# Designing a minibinder for a Phytophthora kernoviae PUB domain-containing protein

The binder covers a mostly helical surface of this PUB domain-containing protein from Phytophthora kernoviae, where hydrophobic side chains lie among charged ones. The starting design, 63 residues long, meets it with two helices and a C-terminal loop. All structures and outcomes here are computed predictions, untested by experiment.

Target sequence: MEWLKKKKDEAKQAAAKISNKRTAFRGDGNDPPRAISAAETLIKMLGNVVKNPQEEKFRKIRLSNAAIQSKLVAVPGAVDILAEAGFSKLELDGEVYLMLAADVFQVERVQSAIDRTEVALIQLQHDLA

Starting binder: SKYSDIARIIESQEPMIIEALEEVIRKGDEESIRKFVKLIADILKLIYNRVSGDDDVKDLYEQ

Predicted starting complex, target first:
Amino acid sequence: MEWLKKKKDEAKQAAAKISNKRTAFRGDGNDPPRAISAAETLIKMLGNVVKNPQEEKFRKIRLSNAAIQSKLVAVPGAVDILAEAGFSKLELDGEVYLMLAADVFQVERVQSAIDRTEVALIQLQHDLA
Amino acid sequence: SKYSDIARIIESQEPMIIEALEEVIRKGDEESIRKFVKLIADILKLIYNRVSGDDDVKDLYEQ
């Protein structure tokens, strides 16, 4: 019984922190299946950055890419998660990119964005139940 | 490492797990139990996907 009371108190403190610092990405105003798909896509893309930090291709996203437009840009809040991870807009040779510059990259910052997106994903799936 | 990834996922989902478990304890009905089981299944799927590795997002990186 005492162990459960302790876990309950810890969960309440953690829930309060999460509630105050939610990702911009939510189910309100979003179609839940699209929001879930966006979250899954973001987790994989940001995961590639962490797994292969030397690979520049994972830190460079072309905004005019049709899959990027449909899966992320069209979903409110999804691009904001990339910004949380350190991605910013850069125009290069007539194209607009979301770029994570090598001098901005911090593994813990990217991992924090992943963790928050995973919490949002599970919350979205749980709310559908 | 895979171990640290699993630990981070479980730790960050813990508030939601505890909340769902408390609802099962309070209500004890089929619906709250079913929701709890689904929550655990969804978290296990997330863990599996995180540690298994995949590359089904290649079209997002091509020009």

Each variant is built on the running best, initially the starting design. Residues belong to the binder unless marked as the target's.

## Q13E + L46H

Problem: Is the Q13E + L46H variant predicted to bind more tightly than the running best?

Solution: No, far less tightly. Q13 in helix 1 and L46 in helix 2 both pack against target I122, but the variant has no reliable placement. Adding charge and polarity around this hydrophobic residue may be costly.

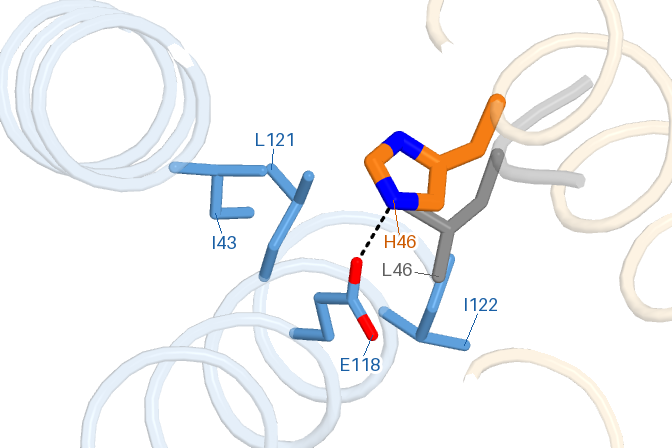
L46H near target E118, L121 and I122, with the old side chain gray, the new one orange and target residues blue. Dashes in these pictures mark polar contacts in a single prediction; the discussion ignores those that don't recur across predictions.

## V57D + E62Q

Problem: Evaluate how V57D + E62Q affects the binder.

Solution: It probably outperforms the running best, and replaces it. In the loop, V57 only rests against target K44, whereas D57 forms a salt bridge with it, and D56 switches from that lysine to target K57. Q62 adds backbone hydrogen bonds with target R62 and N65, where E62 only grazes the arginine. Either substitution could help.

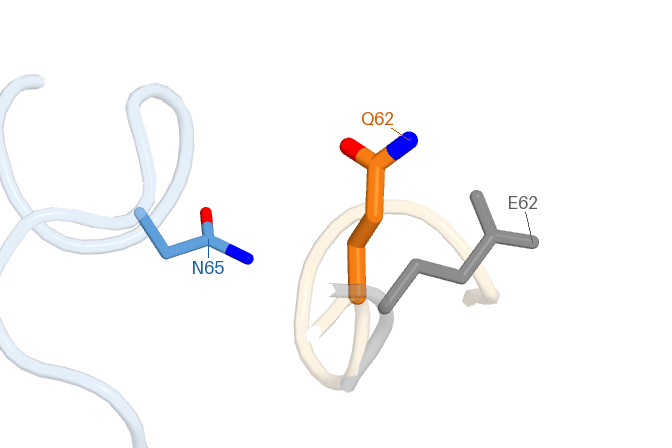
E62Q beside target N65.

## S12L + I43D

Problem: If we introduce S12L + I43D, should we expect improvement?

Solution: No, expect a steep decline, with no dependable binding arrangement. S12 in helix 1 only brushes target D115 and V119, while I43 in helix 2 lies against target I122. Aspartate is a poor partner for isoleucine, making I43D the likelier cause.

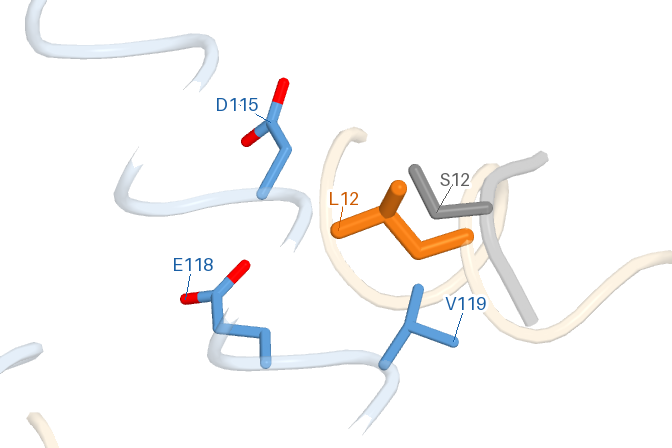
S12L near target D115, E118 and V119.

## D42H + D56Y

Problem: Is D42H + D56Y predicted to bind better, worse or the same?

Solution: About the same, so the running best stays. H42 keeps helix 2's contact with target Q125. In the loop, Y56 loses the salt bridge to target K57 but packs against it and target F58, which may compensate.

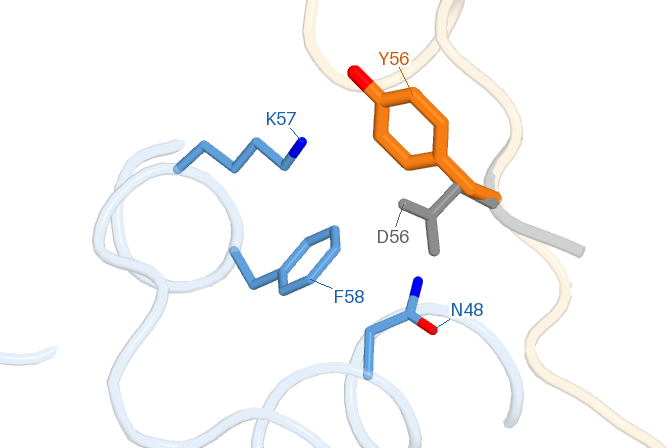
D56Y with target N48, K57 and F58.

## R8A + E22Y

Problem: Does the R8A + E22Y variant bind more tightly in the prediction?

Solution: No, much less tightly. Both positions lie in helix 1. Alanine loses R8's contact with target Q111 and salt bridge to target D115. Y22 lies against target L4 and K8 but cannot form E22's salt bridge to that lysine. Either loss could matter.

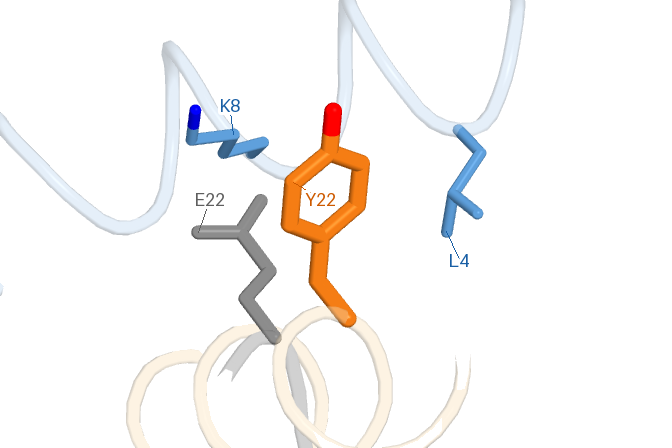
E22Y beside target L4 and K8.

## I25L + L39S

Problem: How does I25L + L39S compare with the running best?

Solution: It probably underperforms by a wide margin. Position 25 in helix 1 hardly reaches the target with either side chain. In helix 2, S39 trades leucine's packing on target H126 for a hydrogen bond, possibly a poor substitute for covering the ring.

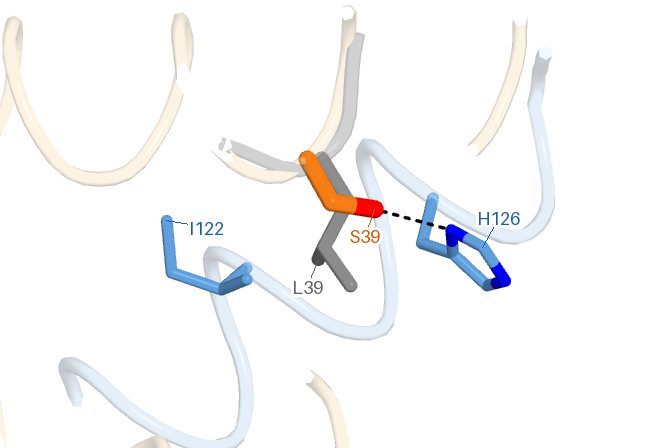
L39S with target I122 and H126.

## L21I + E22M

Problem: Should we expect L21I + E22M to improve the binder?

Solution: No, expect a large decline. In helix 1, I21 loses leucine's faint contact with target L4, while M22 packs on target L4 and K8 without a salt bridge. Farther away, L39 leaves target H126. These contacts do not single out a cause.

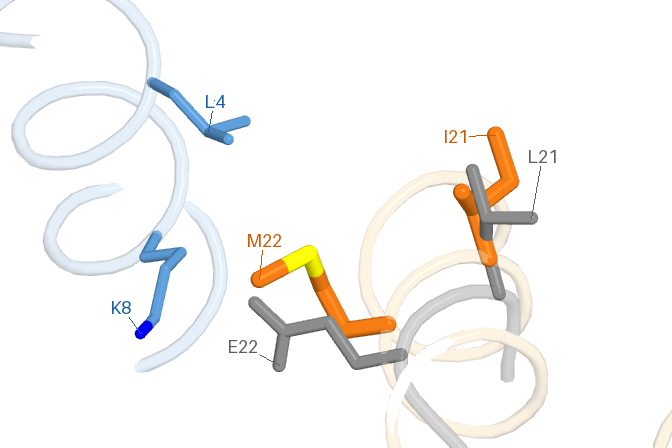
L21I + E22M near target L4 and K8.

## K35Y + D57G

Problem: Is the modelled binding of K35Y + D57G better, worse or the same?

Solution: Far worse. In helix 2, Y35 packs on target H126 and L128 but gives up lysine's hydrogen bond to the backbone of target A129. G57 loses the salt bridge to target K44, and D56 loses its contacts too, suggesting that flexible glycine loosens the loop.

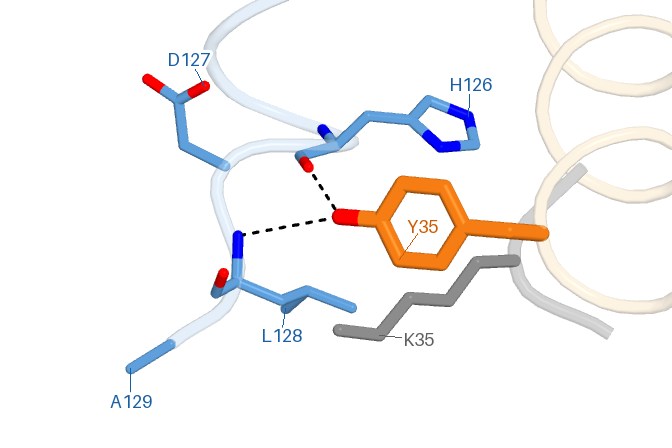
K35Y beside target H126, L128 and A129.

## S12A + M16P

Problem: Is the S12A + M16P variant expected to bind more tightly?

Solution: No, far less tightly. A12, like serine, scarcely meets the target. P16 loses methionine's packing on target I122 and Q123, and a second proline directly after P15 may distort helix 1.

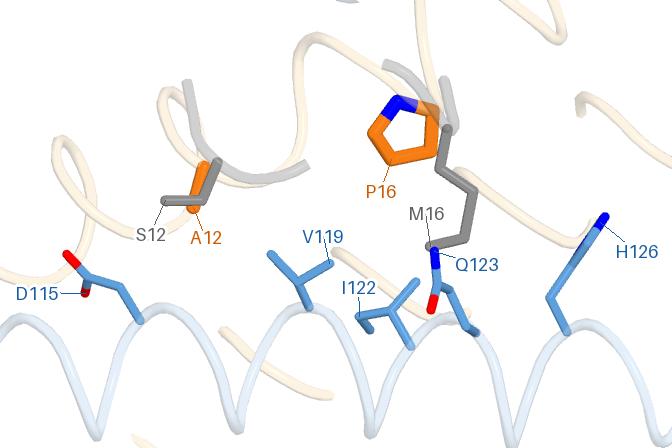
S12A + M16P near target V119, I122 and Q123.

## S52E + Q62H

Problem: Evaluate the effect of S52E + Q62H.

Solution: It probably matches the running best, which stays. Loop position 52 has no lasting target contact either way. H62 still hydrogen-bonds with target R62 and N65, so histidine seems an adequate stand-in for glutamine.

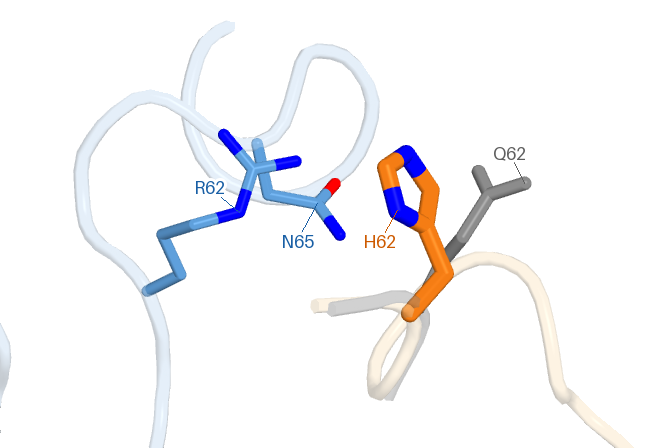
Q62H with target R62 and N65.

## Q13L + L60R

Problem: If we introduce Q13L + L60R, should the binder improve?

Solution: No, expect a sharp decline. L13 keeps glutamine's contacts with target V119 and I122. In the loop, R60 loses leucine's packing on target T41, M45 and I68, and the binder shifts. This largely nonpolar patch probably suits a charge poorly.

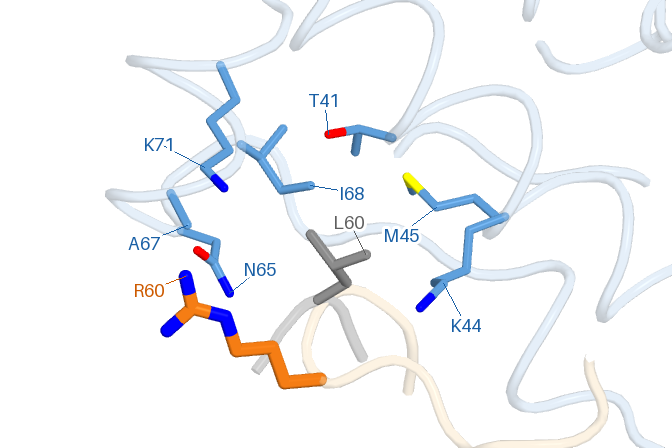
L60R near target T41, M45 and I68.

## L21Q + R50E

Problem: Is L21Q + R50E predicted to be better, worse or the same for binding?

Solution: Much worse. The binder sits differently, with Q21 hydrogen-bonding to target K7 and E10 where leucine only skims target L4. In helix 2, R50E removes the salt bridge to target E118, and repulsion between the glutamates may drive the move.

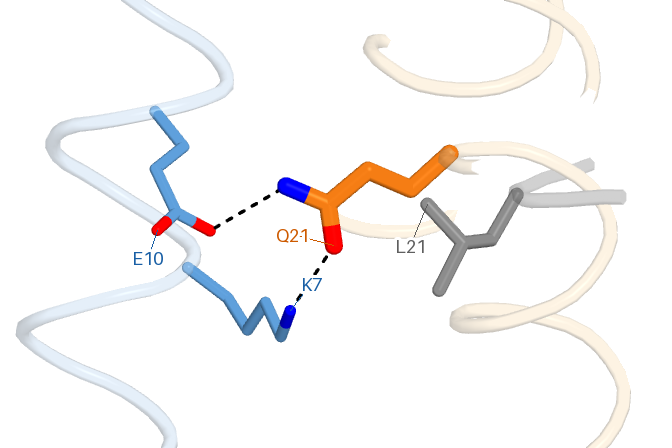
L21Q with target K7 and E10, the old binder overlaid on the new pose.

## S12L + K38S

Problem: Is the S12L + K38S variant predicted to bind more tightly?

Solution: Yes, and it becomes the running best. The longer L12 packs against target D115, which serine hardly reaches, while S38 in helix 2 gives up most of lysine's contact with target A129. Credit cannot be split, but leucine's acceptability here further implicates I43D in the earlier decline.

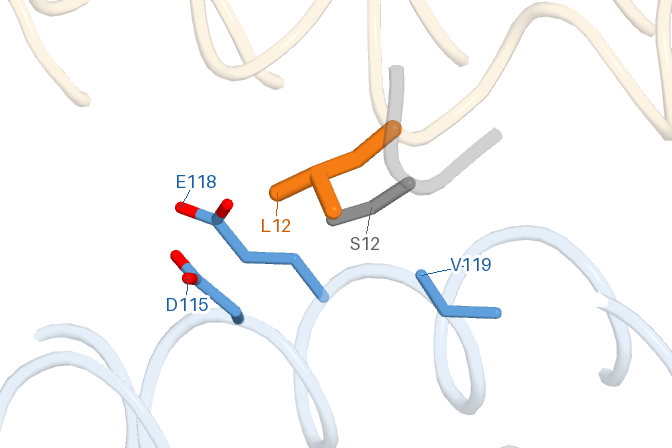
S12L beside target D115, E118 and V119.

## I18K + E22D

Problem: How does I18K + E22D affect the binder?

Solution: It probably matches the running best, and is not kept. I18 lightly touches target L4 and K7, and E22 rests on target K8; neither replacement holds a contact. This end of helix 1 seems dispensable for contact, so the lost salt bridge alone is unlikely to explain the earlier declines involving position 22.

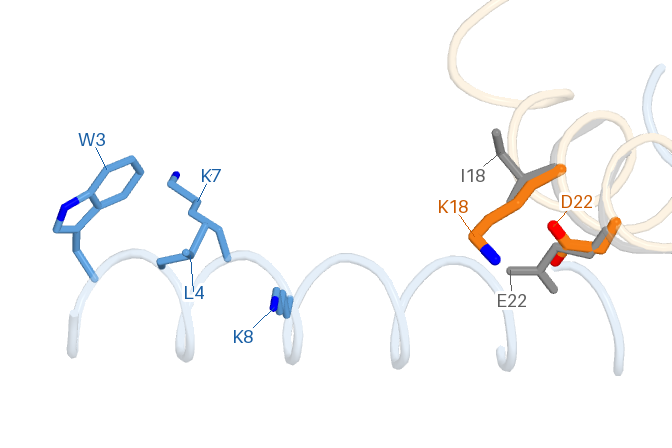
I18K + E22D near target L4, K7 and K8.

## I43E + D59M

Problem: Should we expect improvement from I43E + D59M?

Solution: No, expect a large decline. M59 keeps the loop's backbone hydrogen bond to target N65. E43 loses isoleucine's contact with target I122, and as the binder shifts, Q13 and M16 leave that residue too. Again, an acid at 43 is the likely culprit.

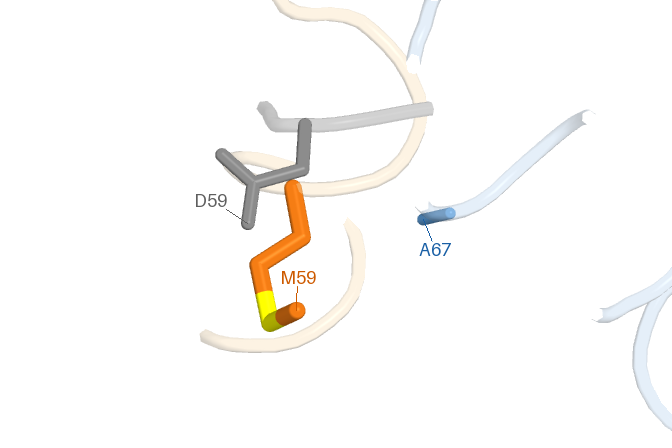
D59M beside target A67.

## M16I + D42N

Problem: Is M16I + D42N better, worse or the same for predicted binding?

Solution: Better, making it the running best. I16 packs on target I122, Q123 and H126 as methionine does, and N42 stays against target Q125. Y61 gains contact with target I61, but the largely unchanged contacts leave the improvement unexplained.

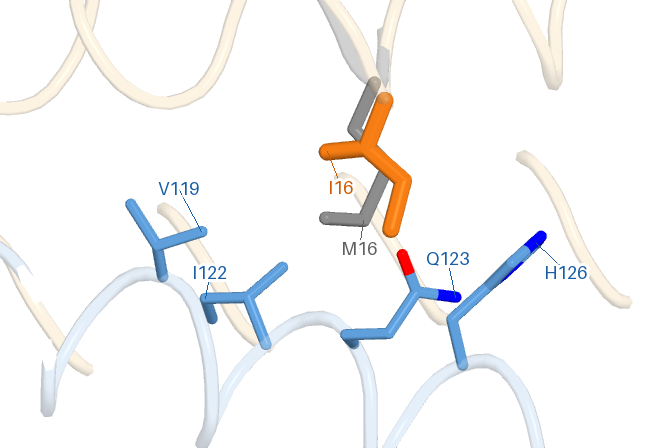
M16I with target I122, Q123 and H126.

## Q13R + K45H

Problem: Does the Q13R + K45H variant bind more tightly in the prediction?

Solution: No, far less tightly. R13 keeps glutamine's packing on target V119 and I122 and adds a salt bridge and hydrogen bond to target E118. H45 in helix 2 loses only a glancing contact with target E40. The contacts do not account for this decline.

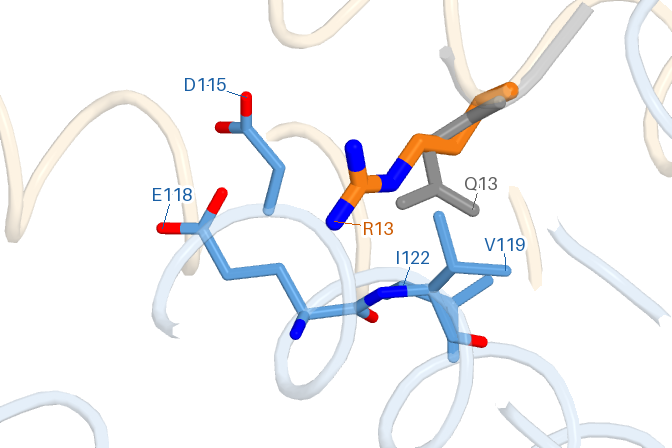
Q13R near target E118, V119 and I122.

## What the target wants from a binder

The best design carries S12L + M16I + K38S + D42N + V57D + E62Q. It is predicted to bind far better than the start, with a confidently modelled interface.

Final binder: SKYSDIARIIELQEPIIIEALEEVIRKGDEESIRKFVSLIANILKLIYNRVSGDDDDKDLYQQ

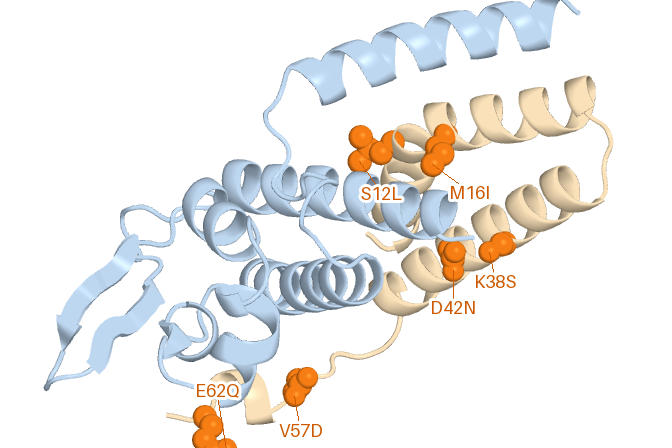
The final complex, with the target pale blue, the binder pale orange and side chains changed from the start as orange spheres.

Because substitutions come in pairs, lessons about single positions are inferences. The predictions favor hydrophobic side chains on two patches: I16, L39, I43 and L46 around target I122 and H126, and L60 and Y61 around target M45, F58 and I68. Glutamine is the safest choice at 13, and leucine suits 12.

Around these patches, they favor complementary charges: R8 with target D115, R50 with target E118, and D57 with target K44. Position 62 accepts glutamine or histidine for hydrogen bonding, and positions 18, 42, 52 and 56 tolerate the alternatives tried.

The predictions argue against charge at 43 or 60, an acid at 50, serine at 39, proline at 16 and glycine at 57. An added hydrogen bond or salt bridge does not by itself ensure better predicted binding.